Editing a nanobody against a TipAS domain

The target was a TipAS antibiotic-recognition domain-containing protein from Bacillota.

Target sequence: MNDTAMEAQSFNEDMVHFLQEGLSVNTPQVLDRVKEHLSFLESKGHPSTPQDFLNQTEFFITDDYHRNMLEQQQVGYSYYLNKVASNYLSNQ

Starting nanobody, numbered sequentially along the chain: QVQLAETGGGLVQPGGARTLSCAASESIRRIYAVGWYRQAPGKPRELVAEIIHSGRTKYGDSLKGRFTISRDNAANTVNLQMNNLAPEDTALYYCNAEKLEGFAGESYWGQGTQVTVSS

Every structure and binding outcome here was computed, and nothing was measured.

1. The binder with arginine in place of Ile52 was predicted to be a far weaker hit than the starting nanobody, which remained the parent sequence. Ile52, in CDR2, had packed against target Asn55, whereas the arginine variant could not be placed reliably on the target. A long, charged side chain probably fitted poorly where a compact hydrophobic one had sat.

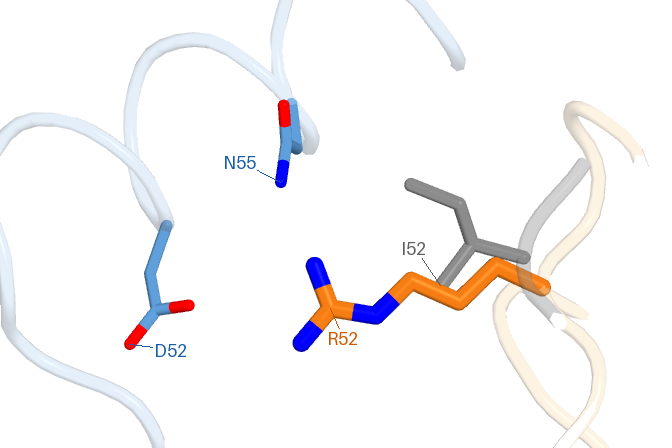
Arginine (new, orange) in place of Ile52 (old, gray), with target Asp52 and Asn55 in blue. Here and below, any dashes link polar atoms that lie close in one sampled model; the text follows the consensus of the predictions, so the two can differ.

2. A candidate with isoleucine in place of Arg30, valine in place of Leu100 and tyrosine in place of Phe103 was classed as sharply reducing predicted affinity. In the parent's CDR3, Leu100 lay against target Gln56, Phe59 and Phe60, while Phe103 nestled among target Ala8, Phe11, Asn12, Phe60 and Leu81. No dependable binding mode emerged. Valine's shorter reach or tyrosine's hydroxyl in a mostly hydrophobic pocket could have been responsible.

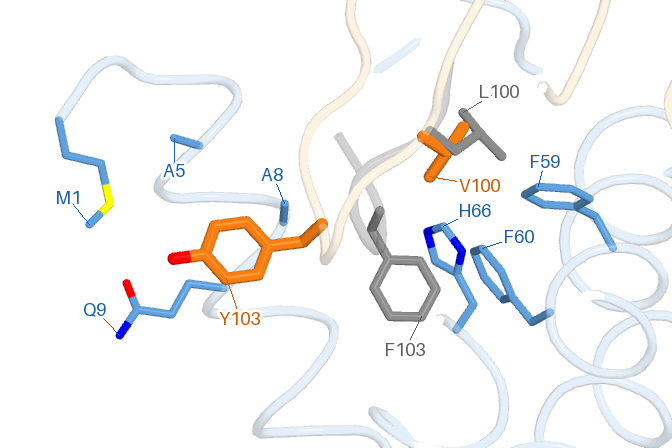
Tyrosine in place of Phe103 and valine in place of Leu100, overlaid on the parent's pose near target Ala8, Phe59 and Phe60.

3. With serine in place of Tyr32, leucine in place of Gly102 and tyrosine in place of Phe103, the binder was expected to grip far less tightly. Tyr32, in CDR1, had covered target Asn55, Gln56 and Phe59, and the Gly102 backbone had hydrogen-bonded to target His66. The new complex was too uncertain to interpret, but serine offered little packing surface, and leucine may have disfavored a loop shape that glycine allowed.

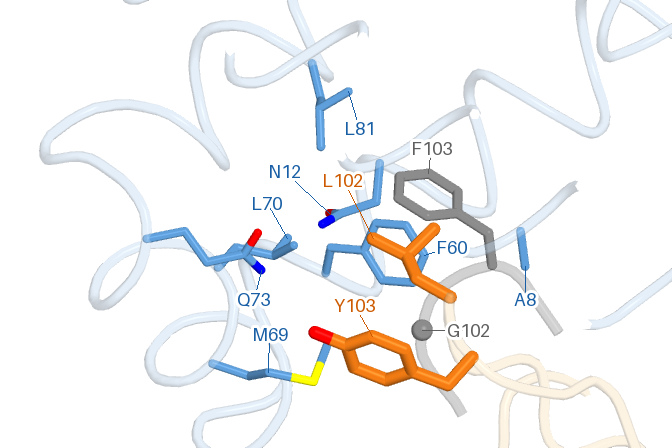
Tyrosine in place of Phe103 and leucine in place of Gly102, overlaid on the parent's pose near target Phe60, Met69 and Leu81.

4. A candidate carrying valine in place of Arg30, aspartate in place of Gly102 and asparagine in place of Phe103 was set against the parent sequence, and its predicted binding was far inferior. Arg30 had only grazed the target, so the CDR3 edits were the likelier causes. No clear docking geometry emerged, though a small polar amide seemed a poor substitute for the ring beside target Phe11 and Phe60.

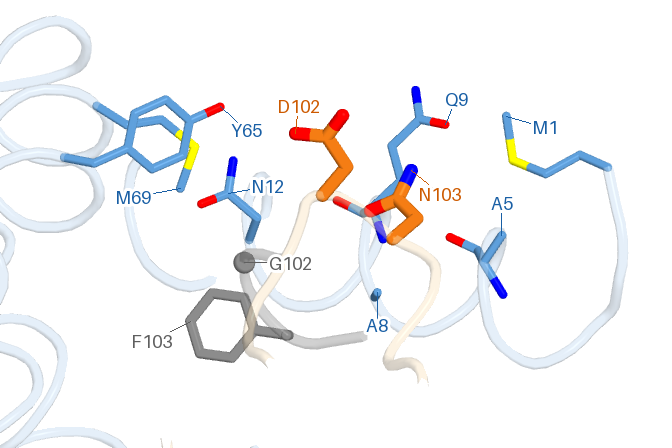
Asparagine in place of Phe103 and aspartate in place of Gly102, overlaid on the parent's pose near target Ala8, Asn12 and Met69.

5. Leucine in place of Tyr32 sent predicted binding up, and this candidate became the parent sequence. Leucine kept the contact with target Phe59 but gave up tyrosine's packing against target Asn55 and Gln56. An aliphatic side chain was a reasonable partner for that phenyl ring, although the contacts alone did not explain why a smaller footprint did better.

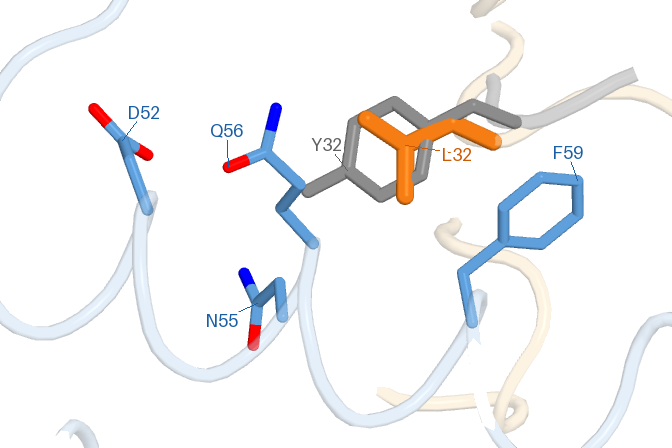
Leucine in place of Tyr32, beside target Asn55, Gln56 and Phe59.

6. The binder with leucine in place of Glu101 was a weaker predicted hit than the parent sequence. In this parent the CDR3 glutamate only brushed target Tyr65 and His66, and leucine found no lasting partner at all. The edit may have traded a loose polar interaction for hydrophobic surface with nothing to bury it against.

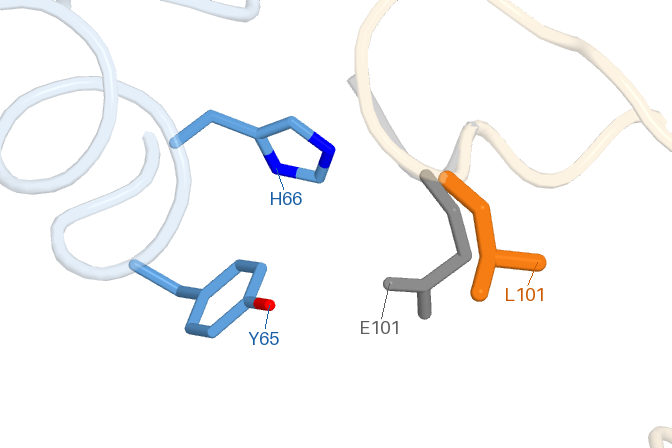
Leucine in place of Glu101, near target Tyr65 and His66.

7. The mutant with leucine in place of Phe103 was computed to be strongly affinity-reducing. Leucine still met target Phe11, Asn12 and Phe60, but it no longer reached Ala8 or Leu81. Because this edit came alone, it suggested that hydrophobicity was not enough: the pocket between the target's helices apparently needed the size and flat shape of the ring.

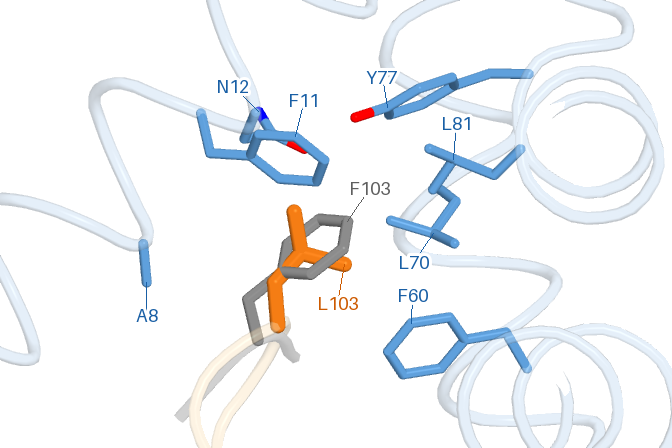
Leucine in place of Phe103, among target Ala8, Phe11, Asn12, Phe60 and Leu81.

8. The form with phenylalanine in place of Leu32 was predicted to grip more tightly and became the parent sequence. The ring regained target Asn55 and Gln56 while keeping Phe59, although binder Leu100 lost its packing against target Phe60. Phenylalanine covered the same helical patch as the original tyrosine, which suggested that the ring was useful and the hydroxyl unhelpful in this background.

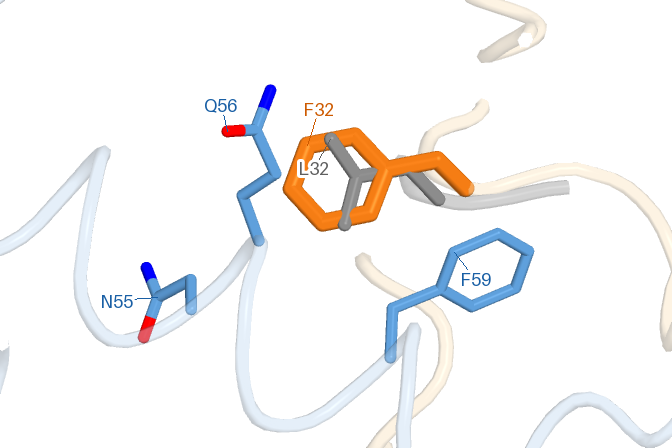
Phenylalanine in place of Leu32, beside target Asn55, Gln56 and Phe59.

9. Compared with the parent sequence, a candidate with isoleucine in place of Arg30, arginine in place of Phe32 and threonine in place of Phe103 had far inferior modelled binding. By now Arg30, in CDR1, formed a salt bridge with target Asp63. The edits removed that charge along with both packing rings, and the binder had no trustworthy placement. Given candidate 7, shrinking Phe103 might have been enough by itself.

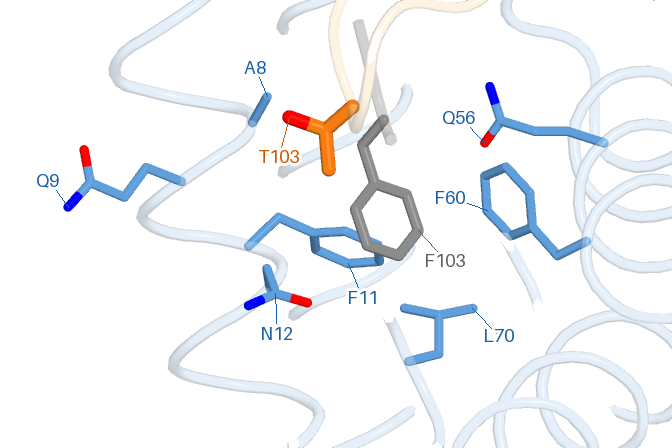
Threonine in place of Phe103, overlaid on the parent's pose near target Ala8, Phe11 and Phe60.

10. Tyrosine in place of Arg56, leucine in place of Glu98, and histidine in place of both Leu100 and Gly102 sent predicted binding steeply down. Arg56 had made a hydrogen bond to target Asn55 and a salt bridge to Glu58, while binder Glu98 only skimmed target Pro47. The backbones of Leu100 and Gly102 had both hydrogen-bonded to target His66. The histidines may have disturbed that arrangement, but the new geometry was too doubtful to tell.

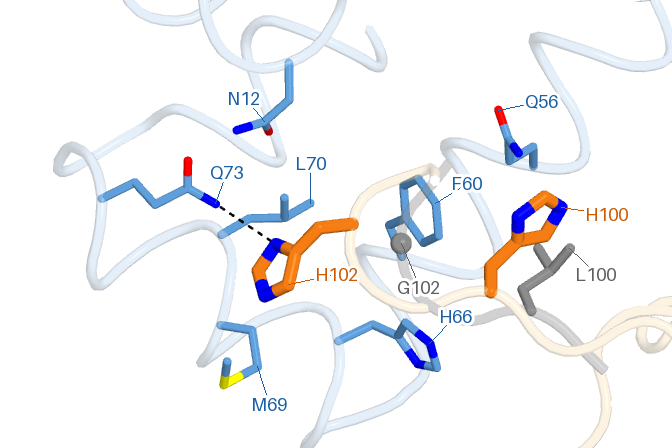
Histidine in place of both Leu100 and Gly102, near target Phe60, His66 and Met69.

11. The binder with glycine in place of Ile52, threonine in place of Leu100 and leucine in place of Phe103 was a much weaker predicted hit, with no well-defined orientation on the target. Leucine at 103 had already been costly alone. Glycine also removed the side chain that had rested on target Asn55, and threonine offered less nonpolar surface to target Phe59.

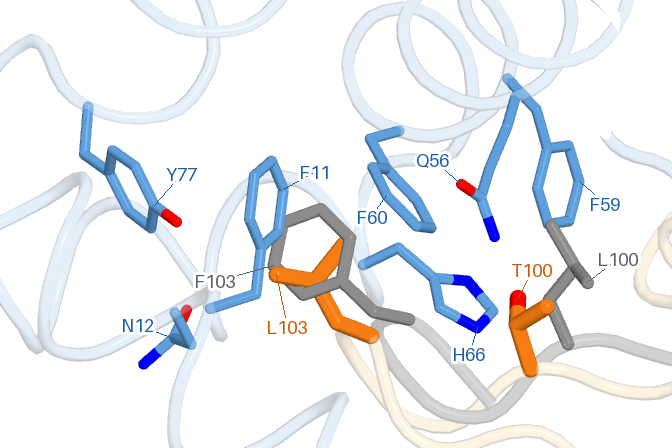
Leucine in place of Phe103 and threonine in place of Leu100, near target Phe11, Phe59 and Phe60.

12. Phenylalanine in place of Ala104 was classified as affinity-reducing in the prediction. The CDR3 alanine had made only glancing contact with target Ala8, whereas the ring packed against both Thr4 and Ala8 on that helix. The added contact did not explain the loss, though bulk immediately beside binder Phe103 might have strained the loop.

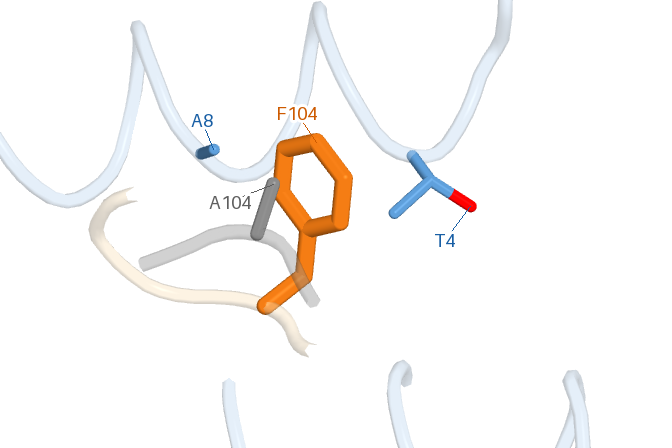
Phenylalanine in place of Ala104, beside target Thr4 and Ala8.

13. With threonine in place of Ile52, methionine in place of Leu100 and glutamate in place of Phe103, the binder was expected to hold the target far less tightly. All the replaced residues had packed against the target, and no credible complex emerged without them. Burying a carboxylate among target Phe11, Phe60 and Leu81 looked the most costly change, although it was not tested separately.

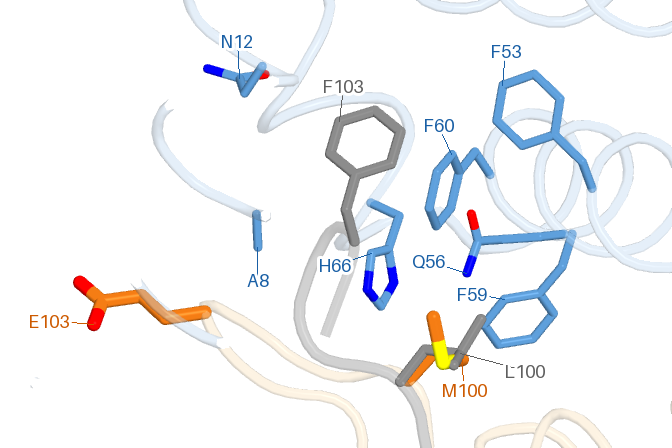
Glutamate in place of Phe103 and methionine in place of Leu100, overlaid on the parent's pose near target Ala8, Phe59 and Phe60.

14. A candidate with asparagine in place of Arg29, lysine in place of Arg56, isoleucine in place of Leu100 and aspartate in place of Gly102 was set against the parent sequence, and its computed binding was far inferior. Its position on the target was unresolved. Arg29 had scarcely met target Phe59, and lysine preserved the charge at 56. That pointed tentatively to CDR3, where beta-branching at 100 or a charged side chain at 102 could have upset the backbone bonds to target His66.

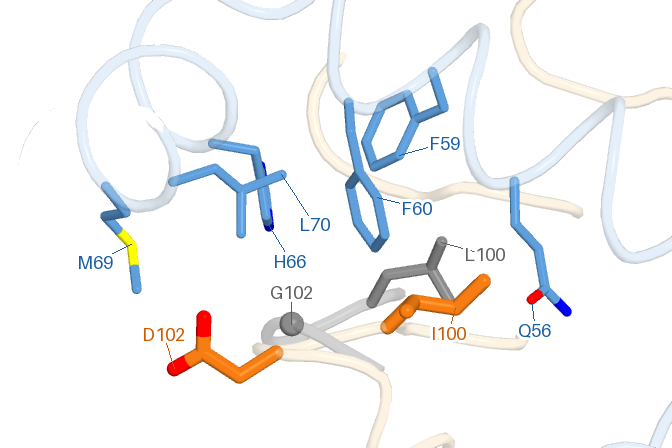
Isoleucine in place of Leu100 and aspartate in place of Gly102, near target Phe59, His66 and Met69.

15. Glutamine in place of both Arg30 and Glu98, valine in place of Phe32 and phenylalanine in place of Glu101 brought predicted binding down. The salt bridge to target Asp63 and the hydrogen bond to target Tyr65 disappeared, although Val32 kept the ring's partners and Gln98 gained a hydrogen bond to target Gln56. The binder also shifted: its His53 moved from target Glu58 toward Thr62 and Asp63, and its Leu100 lost the backbone bond to target His66. The new contacts apparently did not repay those losses.

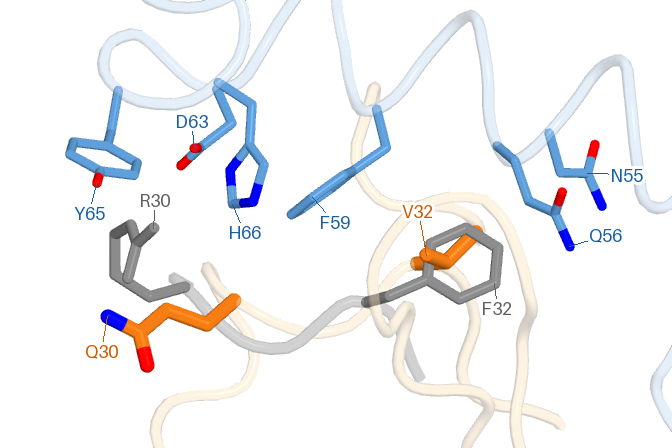
Valine in place of Phe32 and glutamine in place of Arg30, near target Asn55, Phe59 and Asp63.

16. The binder with tyrosine in place of Phe32, leucine in place of Ile52, phenylalanine in place of His53 and aspartate in place of Arg56 was a stronger predicted hit and became the parent sequence. Tyr32 and Leu52 kept their predecessors' contacts. Phe53 gave up histidine's hydrogen bond to the target Phe59 backbone but packed against Thr62 as well as Glu58 and Phe59. Asp56 made no stable contact, so arginine's bonds to target Asn55 and Glu58 were dispensable here. Broader packing at 53 was a plausible source of the gain, but no edit was isolated.

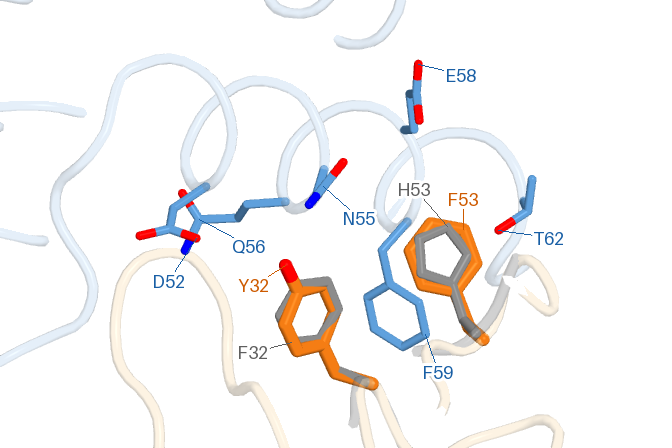
Phenylalanine in place of His53 and tyrosine in place of Phe32, near target Asn55, Glu58, Phe59 and Thr62.

17. Phenylalanine in place of Ala104, now on the updated parent sequence, was again predicted to be affinity-reducing. The ring once more lay against target Thr4 and Ala8, and binder Leu100 regained target Phe60, but the Gly102 backbone lost its bond to target His66. This supported the idea that bulk at 104 disturbed the loop, although that bond had not been lost in candidate 12.

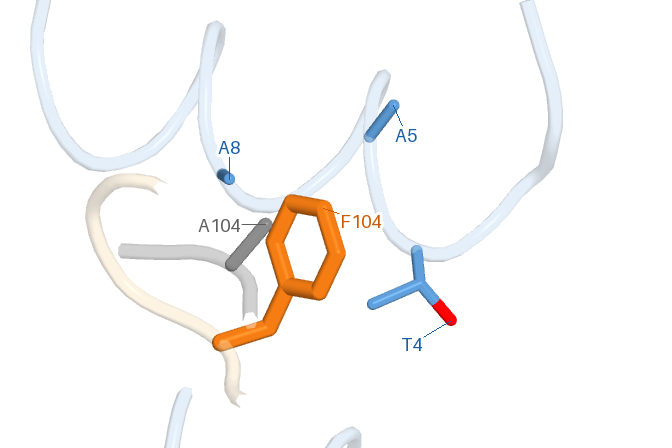
Phenylalanine in place of Ala104, beside target Thr4, Ala5 and Ala8.

18. The form with methionine in place of Val34, tyrosine in place of Glu101 and lysine in place of Gly105 was modelled as gripping more tightly, and its edits were kept. Neither residue at 34 made a persistent target contact. Tyr101 lost glutamate's hydrogen bond to target Tyr65 and only brushed His66, while Lys105 grazed target His46 and Gln56. Elsewhere, Leu100 recovered its packing against target Phe60, and Arg30 stopped packing against target Asp63 but kept the salt bridge. The edited residues' contacts did not explain the gain, which may have come indirectly from how CDR3 sat.

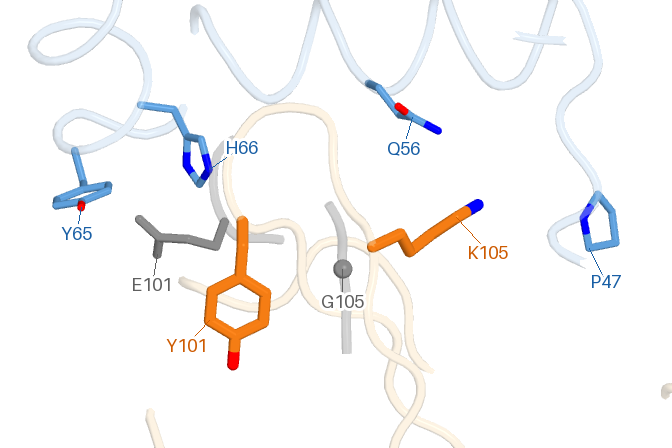
Tyrosine in place of Glu101 and lysine in place of Gly105, near target Gln56, Tyr65 and His66.

Candidate 18 was the best overall, with far better predicted binding than the start. It carried Met34, Leu52, Phe53, Asp56, Tyr101 and Lys105, while position 32 had returned to tyrosine.

Final sequence: QVQLAETGGGLVQPGGARTLSCAASESIRRIYAMGWYRQAPGKPRELVAEILFSGDTKYGDSLKGRFTISRDNAANTVNLQMNNLAPEDTALYYCNAEKLYGFAKESYWGQGTQVTVSS

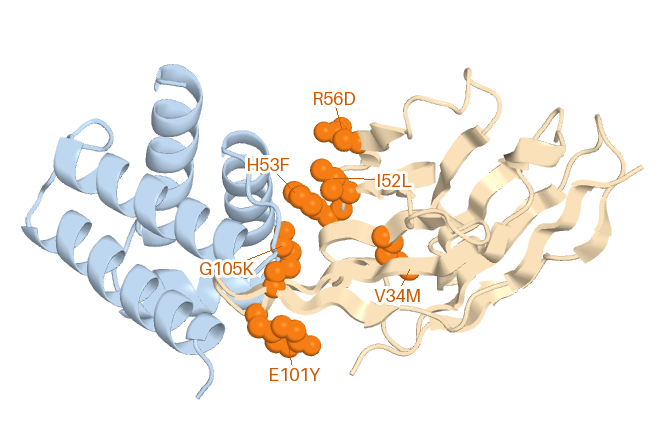
The whole final complex, with the target pale blue, the binder pale orange and the side chains that differ from the start as orange spheres.

The predictions favored a binder anchored by Phe103 in the pocket lined by target Ala8, Phe11, Asn12, Phe60 and Leu81. Even leucine was a large step down there. They also favored keeping Leu100 against target Phe59 and Phe60, and Gly102 beside it, with both backbones bonded to target His66. Every candidate that altered either residue fared far worse, though always with other edits present.

Along the target helix from Asn55 to Thr62, the predictions favored aromatic rings at binder positions 32 and 53 and a medium-sized aliphatic residue at 52. The best design also kept Arg30 paired with target Asp63, whereas the original polar bonds from positions 56 and 101 could be surrendered in suitable combinations. The things to avoid, by these predictions, were a smaller or polar residue at 103, arginine at 52, leucine at 101 and a bulky ring at 104, even though that ring added contact.